# Nanobody mutations against a bacterial peroxiredoxin

The target is a bacterial peroxiredoxin, or possibly one domain of it, and the binder is a 122-residue nanobody (VHH).

Target sequence: MANKLFMMLQNTTPSNPHALGAPFFQAAAAATMDYEVEVVLTADAGLLMKKGVAENLRVKEGSPKSVYDFIKDAYDAGVVFKVCTPALELNNFTKDDLIEECSGVVGGAYVVEMVMDDDVKTLSY

Starting nanobody: QVQLQESGGGLVQAGGSLRLSCAASGNISSRSAMGWYRQAPGKEREFVAGINGNGGTRYADSVKGRFTISRDNAKNTVYLQMNSLKPEDTAVYYCAVLRLTIRYGLIREIYWGQGTQVTVSS

Modelled complex:
Amino acid sequence: MANKLFMMLQNTTPSNPHALGAPFFQAAAAATMDYEVEVVLTADAGLLMKKGVAENLRVKEGSPKSVYDFIKDAYDAGVVFKVCTPALELNNFTKDDLIEECSGVVGGAYVVEMVMDDDVKTLSY
Amino acid sequence: QVQLQESGGGLVQAGGSLRLSCAASGNISSRSAMGWYRQAPGKEREFVAGINGNGGTRYADSVKGRFTISRDNAKNTVYLQMNSLKPEDTAVYYCAVLRLTIRYGLIREIYWGQGTQVTVSS
Repeated sequence: MANKLFMMLQNTTPSNPHALGAPFFQAAAAATMDYEVEVVLTADAGLLMKKGVAENLRVKEGSPKSVYDFIKDAYDAGVVFKVCTPALELNNFTKDDLIEECSGVVGGAYVVEMVMDDDVKTLSY
Repeated sequence: QVQLQESGGGLVQAGGSLRLSCAASGNISSRSAMGWYRQAPGKEREFVAGINGNGGTRYADSVKGRFTISRDNAKNTVYLQMNSLKPEDTAVYYCAVLRLTIRYGLIREIYWGQGTQVTVSS
């Protein structure tokens, strides 16, 4: 029985703030249900792991919580965050620019390995 | 209910070390995030360090490299090893447990200890 949720965020980007809530909420919710949860951010979604970005984003204008607050809540619940190498390259930043909550950088082969693993359920945004 | 008991505070000279402990009891999951906050007189309570159920840690910039958070899940206890203490670290240190629950949205509950005084003299 699968006990791991793997989420790939590609279209969850700063240019669409309304889309930035649900993926982090669902990741946190799964973690509170004792599933292992890993989120990989690629393409422009990777910007959410760059220092200074998510803390200046709100899902809704005027909200007391930033997108970074949602990321911290998910991280505190045990969610593991990683970024894909292309996100760094396309957006011209390095792993030294990553927030503390991001545990590392992975390649595209890693994503395929996780998706093809029968013990892993996948969700894509 | 969640109950938190801090210990290990006291008076120490600058450059010295202290180890704070916080034992949690009650309705708490071993996956709950635990951490430490501090409050100096006349200032707002500030985050110091946190550790999640997977062992992932976070630190305030002001304590990175000097403080180390750890947990013993068998004892439901979190520790803060404080090295190279400075007078600026003088504060009441509060243990905190974060409980996230899913009910009509994500509900974040923080349970606080009563605090333990840390005083760093020059």

The site centres on two helical stretches of the target. One is largely nonpolar, with Phe25, Ala28, Ala29, Thr32 and Met33. The other mixes charged and uncharged side chains, with Lys72, Asp73, Tyr75, Asp76 and Ala77. Around them lie strand residue Val80 and loop residues Asp34, Gly78, Glu100 and Glu101.

All structures here are computer models, and all effects on binding are predicted from them, not measured. Numbering is sequential along each chain and follows no antibody scheme. Every mutation is in the nanobody and is made on the best design so far, initially the starting sequence.

## p.Asn54Gln/p.Arg108Asn

In the p.Asn54Gln/p.Arg108Asn variant, the binder's predicted hold on the target is weaker. Originally, Asn54 in CDR2 hydrogen-bonds to the backbone of target Gly78, and Arg108 in CDR3 forms a salt bridge with target Asp73. The variant cannot be placed reliably, so its contacts are unknown. Losing the positive charge is a plausible cause, but the mutations are not separated. Neither is kept.

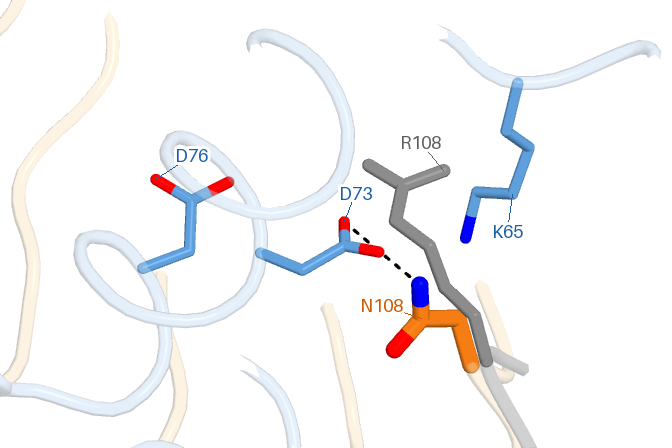
Close-up of p.Arg108Asn, with the old side chain in gray, the new one in orange, and target Lys65, Asp73 and Asp76 in blue. Here and below, any dashes link polar atoms that lie close in one sampled model; the description keeps to bonds found in a majority of the models.

## p.Asn52Ile

The p.Asn52Ile variant's modelled grip on the target is looser than before. Asn52 in CDR2 rests against target Asp76 and hydrogen-bonds to the backbone of target Tyr75. Isoleucine's side chain cannot make that bond, which may explain why no dependable binding mode emerges. Asn52 stays.

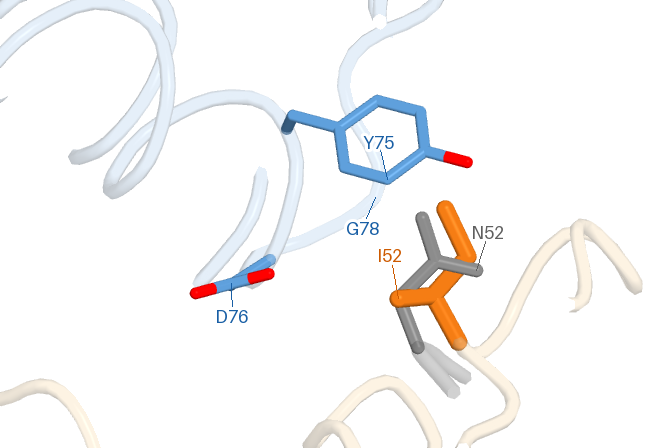
Close-up of p.Asn52Ile with target Tyr75, Asp76 and Gly78.

## p.Ala33Lys/p.Ile102Gln

The likely effect of p.Ala33Lys/p.Ile102Gln is that binding gets weaker. The binder's Ala33 in CDR1 sits against target Asp76, and Ile102 in CDR3 covers target Phe25 and Ala29. The variant's position is uncertain. Lysine may be too long for the space despite its complementary charge, or glutamine too polar for the hydrophobic patch. Both are dropped.

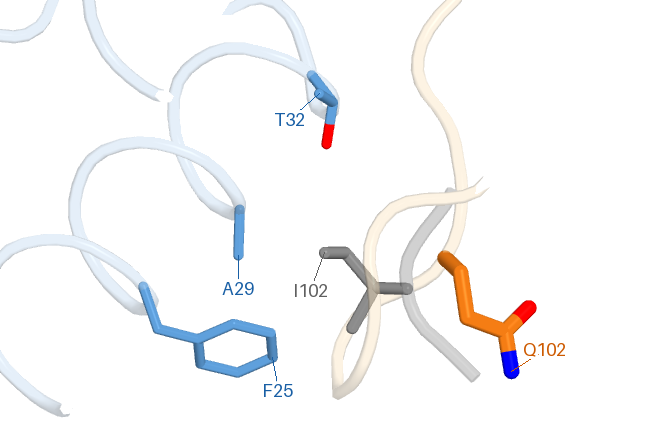
Close-up of p.Ile102Gln with target Phe25, Ala29 and Thr32.

## p.Thr57Met

Due to p.Thr57Met, the predicted interaction is undermined. Thr57 in CDR2 hydrogen-bonds to target Tyr75 through its own backbone, which methionine could also do in principle. That contact therefore does not explain the result, and the variant gives no trustworthy complex to inspect. Thr57 is retained.

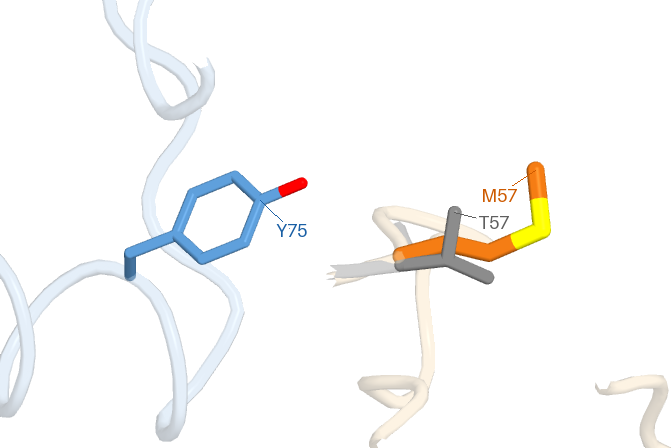
Close-up of p.Thr57Met with target Tyr75.

## p.Arg108Ile

The modelled interaction made by the p.Arg108Ile variant loses strength against the best design so far. Isoleucine cannot replace the salt bridge from Arg108 to target Asp73, and the binder finds no clear placement. As a lone mutation, it suggests that this acidic spot favors a positive partner. It is not kept.

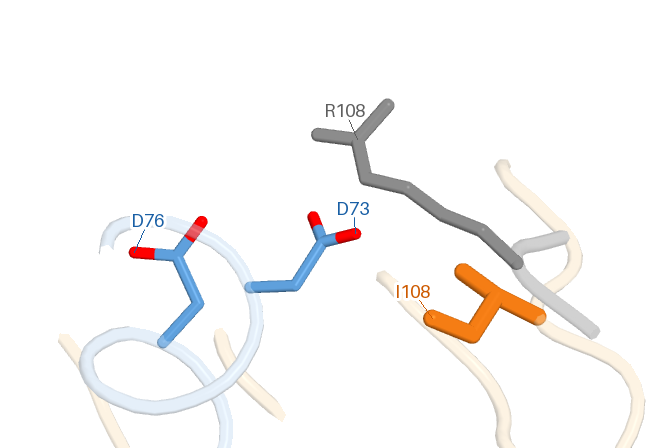
Close-up of p.Arg108Ile, laid onto the earlier design's pose, with target Asp73 and Asp76.

## p.Thr57Asp/p.Leu98Glu

Against the target, the p.Thr57Asp/p.Leu98Glu variant is predicted to perform worse than the best design so far. Thr57 lies by target Tyr75, and Leu98 in CDR3 leans on target Asp76. Adding acids near an acidic surface could cause repulsion, though the complex is too uncertain to show this and neither mutation is isolated. Both are discarded.

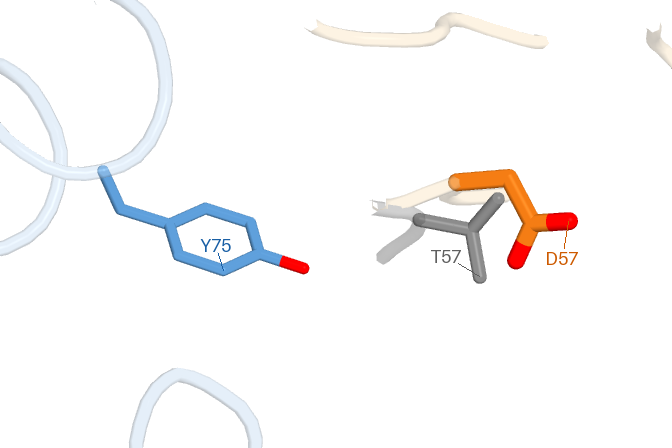
Close-up of p.Thr57Asp with target Tyr75.

## p.Ile102Leu

In the p.Ile102Leu variant, the binder's predicted hold is essentially unchanged. Leucine keeps isoleucine's contacts with target Phe25 and Ala29 and also reaches Met33. The two isomers appear to suit this nonpolar patch about equally, and the added contact brings no evident benefit. Ile102 stays.

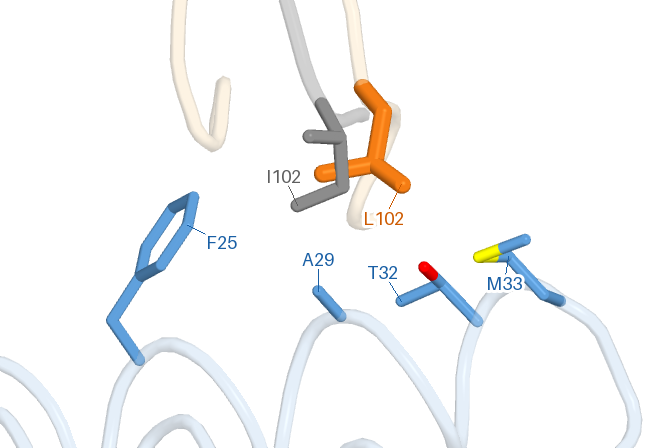
Close-up of p.Ile102Leu with target Phe25, Ala29, Thr32 and Met33.

## p.Tyr59His

The p.Tyr59His variant's modelled grip is far tighter than before. Tyr59 in CDR2 only grazes target Glu100, whereas His59 hydrogen-bonds to it through both backbone and side chain. The smaller ring, with nitrogens that can donate a hydrogen bond, probably fits this acidic loop better.

Elsewhere, the binder's Leu100 gains a contact with target Asp76, and Arg108 gains a salt bridge to the same residue, so some of the benefit may be indirect. This variant becomes the best design so far.

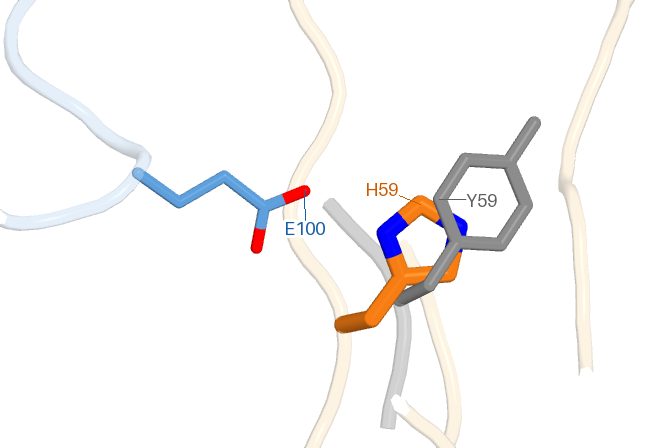
Close-up of p.Tyr59His with target Glu100.

## p.Gly56Leu/p.Arg58Gln

The likely effect of p.Gly56Leu/p.Arg58Gln is that binding gets much weaker. In CDR2, Gly56 just brushes target Tyr75. Arg58 lies along target Lys72, Tyr75 and Glu101 and forms a salt bridge with Asp76, although it is close to the like charge of Lys72.

No reliable complex results. Glutamine would remove that repulsion but also the salt bridge, and leucine may strain a loop that relies on glycine's flexibility. Neither is carried forward.

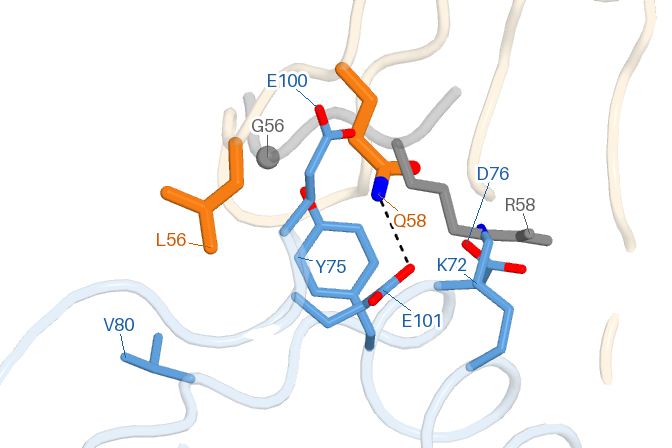
Close-up of p.Gly56Leu/p.Arg58Gln with target Lys72, Tyr75, Asp76, Val80, Glu100 and Glu101.

## p.Asn52Phe/p.Thr57Ile

Due to p.Asn52Phe/p.Thr57Ile, the predicted interaction is severely undermined. Both original residues hydrogen-bond to target Tyr75, and the variant's placement is unresolved. Each position has already fared worse with a lone hydrophobic replacement, so this part of CDR2 seems to prefer small polar side chains. Both mutations are dropped.

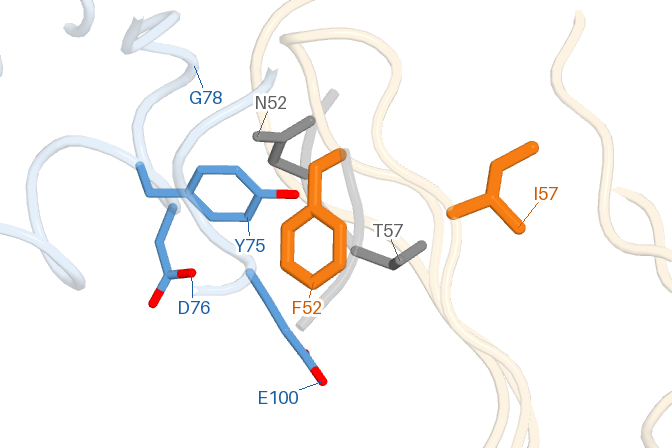
Close-up of p.Asn52Phe/p.Thr57Ile with target Tyr75, Asp76, Gly78 and Glu100.

## p.Asn54Lys/p.Arg58Trp

The modelled interaction made by the p.Asn54Lys/p.Arg58Trp variant loses much strength against the best design so far. Lysine replaces the asparagine bonded to target Gly78, and bulky, neutral tryptophan cannot keep Arg58's salt bridge to target Asp76. The lost bridge is a reasonable suspect, but with paired mutations and no credible pose, the cause stays open. Neither is kept.

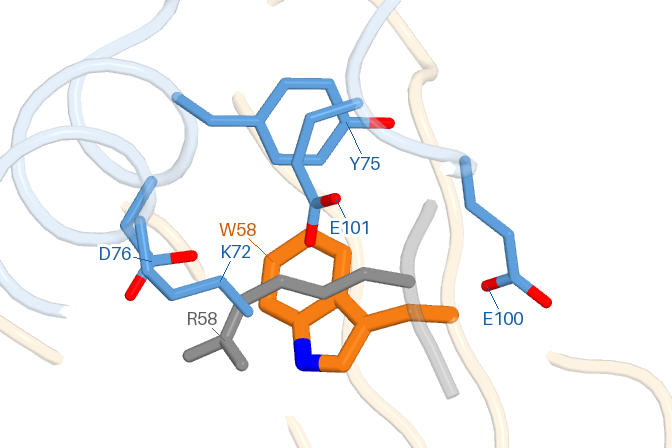
Close-up of p.Arg58Trp with target Lys72, Tyr75, Asp76, Glu100 and Glu101.

## p.Ile102Leu on the His59 background

Against the target, p.Ile102Leu is predicted to perform on par with the best design so far, which now carries His59. Leucine keeps target Phe25 and Ala29 and trades Thr32 for Met33. The binder's Leu100 also loses touch with target Asp76, and Leu106 with target Asp73. These shifts appear to matter little overall, and Ile102 remains.

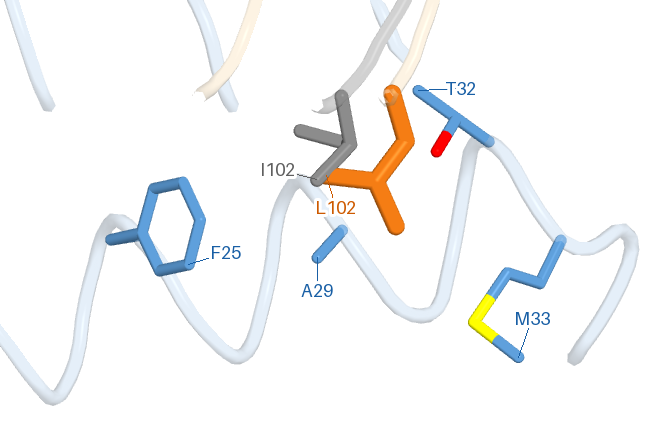
Close-up of p.Ile102Leu with target Phe25, Ala29, Thr32 and Met33.

## p.Asn54Leu/p.Arg108Lys

In the p.Asn54Leu/p.Arg108Lys variant, the binder's predicted hold is stronger. Leu54 gives up the hydrogen bond to target Gly78 and nestles against that residue instead. Lys108 keeps the salt bridge to target Asp73 but not the one to Asp76.

Since polar contacts are lost, the contacts do not readily explain the gain, and neither mutation can be credited alone. Unlike asparagine and isoleucine, however, lysine preserves the positive charge at 108. Both mutations join His59 in the best design so far.

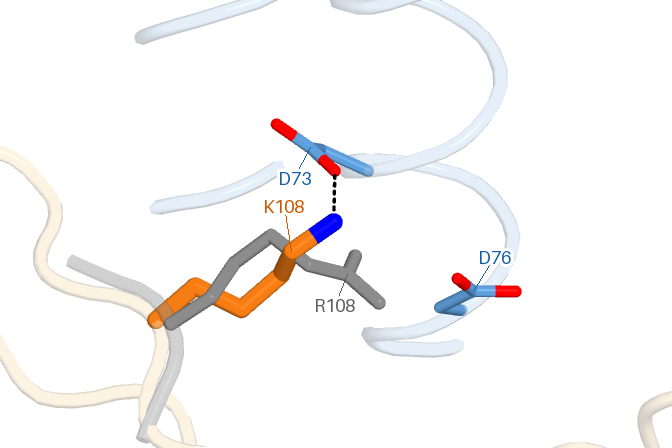
Close-up of p.Arg108Lys with target Asp73 and Asp76.

## p.Ile102Asn

The p.Ile102Asn variant's modelled grip is far looser than before. Ile102 now rests on target Ala29 and Thr32, and with asparagine there the binder has no well-defined position. Given that leucine is tolerated, the likely problem is a polar amide on a surface that favors hydrophobic cover. The mutation is discarded.

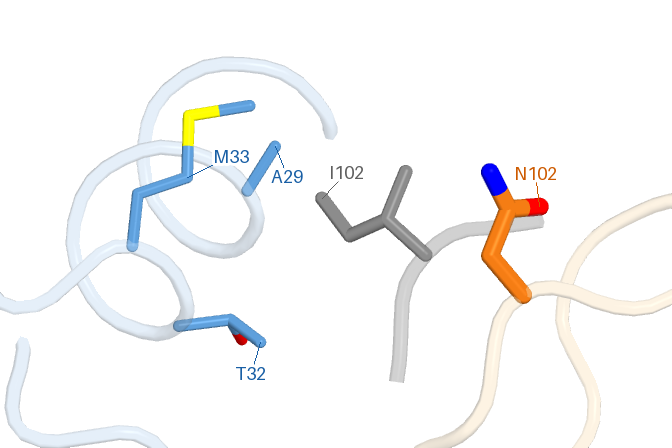
Close-up of p.Ile102Asn, laid onto the earlier design's pose, with target Ala29, Thr32 and Met33.

## p.Arg31Lys/p.Leu100Phe

The likely effect of p.Arg31Lys/p.Leu100Phe is that binding gets stronger. In CDR1, Arg31's salt bridge to target Asp34 gives way to a glancing contact from lysine. In CDR3, Leu100 touches target Ala77, whereas Phe100 spans Thr32, Asp73, Asp76 and Ala77. The binder's Ile102 also gains target Met33, and Leu106 gains target Thr32.

A broad ring bridging both helices may outweigh the lost salt bridge, though this pair does not isolate its effect. Both mutations are carried forward.

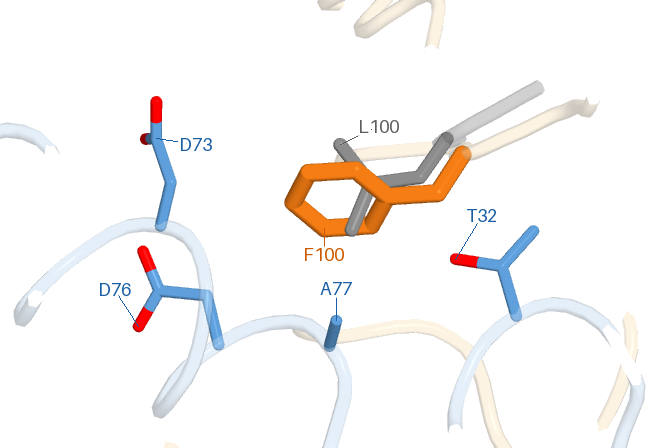
Close-up of p.Leu100Phe with target Thr32, Asp73, Asp76 and Ala77.

## p.Phe100Ile

Due to p.Phe100Ile, the predicted interaction is badly undermined. Isoleucine still meets target Thr32, Asp76 and Ala77 but no longer reaches Asp73, and the binder's Leu106 loses target Thr32. Hydrophobicity alone appears insufficient here: the larger, flat ring probably fills the space between the helices better. Phe100 stays.

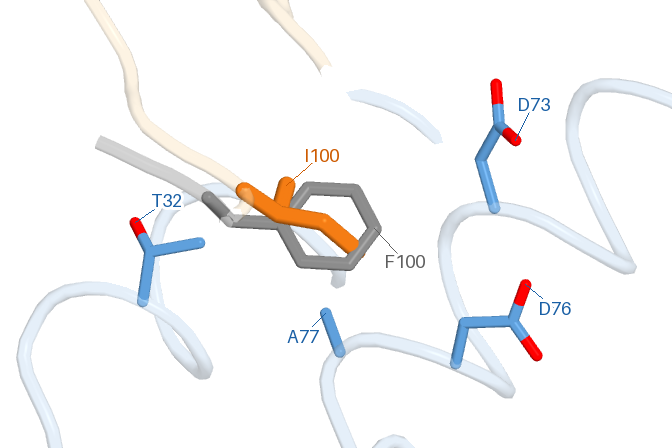
Close-up of p.Phe100Ile with target Thr32, Asp73, Asp76 and Ala77.

## p.Arg58Phe/p.Ile102Glu

The modelled interaction made by the p.Arg58Phe/p.Ile102Glu variant loses a great deal of strength against the best design so far. Phenylalanine cannot form Arg58's salt bridge to target Asp76, and glutamate puts a charge where isoleucine covers target Ala29, Thr32 and Met33. Either could account for the drop and the lack of a dependable pose. Neither is kept.

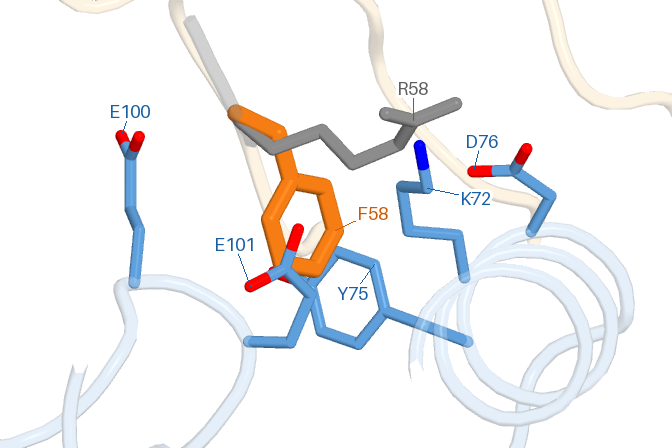
Close-up of p.Arg58Phe, laid onto the earlier design's pose, with target Lys72, Tyr75, Asp76, Glu100 and Glu101.

## p.Leu54Asn/p.Phe100Gly

Against the target, the p.Leu54Asn/p.Phe100Gly variant is predicted to perform far worse than the best design so far. Position 54, beside target Gly78, reverts to its starting residue, while glycine removes the ring spanning both target helices. The binder cannot be placed with any certainty. Earlier designs dock well with Asn54, so losing the ring is the likelier cause, though it is not isolated. Both mutations are dropped.

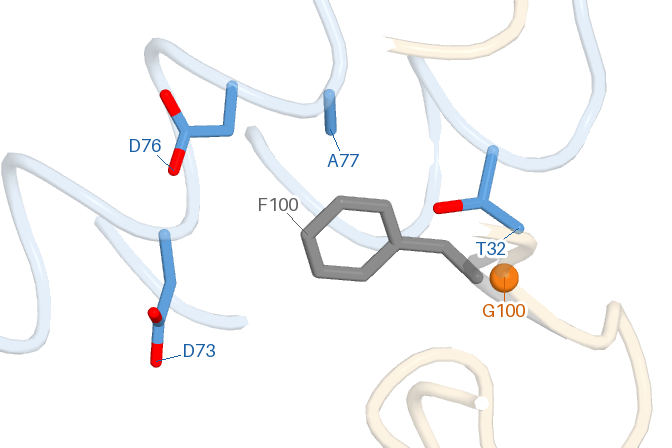
Close-up of p.Phe100Gly with target Thr32, Asp73, Asp76 and Ala77.

## The resulting design

The best design overall is p.Arg31Lys/p.Asn54Leu/p.Tyr59His/p.Leu100Phe/p.Arg108Lys. It is predicted to bind far better than the starting nanobody, and its interface is modelled with confidence.

Final nanobody: QVQLQESGGGLVQAGGSLRLSCAASGNISSKSAMGWYRQAPGKEREFVAGINGLGGTRHADSVKGRFTISRDNAKNTVYLQMNSLKPEDTAVYYCAVLRFTIRYGLIKEIYWGQGTQVTVSS

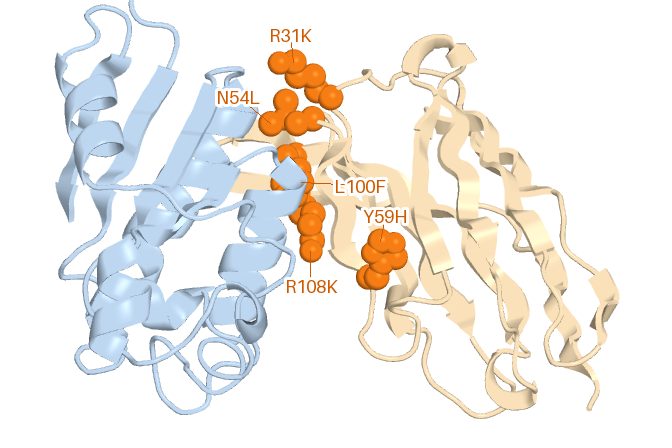
The whole final complex, with the target in pale blue, the binder in pale orange, and side chains that differ from the start as orange spheres.

## What this target wants from a binder

The predictions favor hydrophobic cover from CDR3. Phenylalanine at binder position 100 bridges the two helices. Isoleucine or leucine at 102 suits the patch around target Ala29 and Met33, while Leu106 covers target Phe25, Ala28 and Thr32.

For the acidic residues, they favor positive charge and hydrogen-bond donors. Lysine or arginine at 108 pairs with target Asp73, and Arg58 with target Asp76, which Ala33 and Leu98 also flank. His59, facing target Glu100, gives the clearest predicted gain from a single mutation. Small polar Asn52 and Thr57 suit the surface at target Tyr75. Leucine is acceptable at 54, and the salt bridge from position 31 appears dispensable.

The predictions argue against polar or charged residues at 102, isoleucine or glycine at 100, neutral residues at 108, and hydrophobic replacements at 52 or 57. Replacing Arg58, Gly56, Ala33 or Leu98 also looks risky, although those positions are tested only alongside another mutation.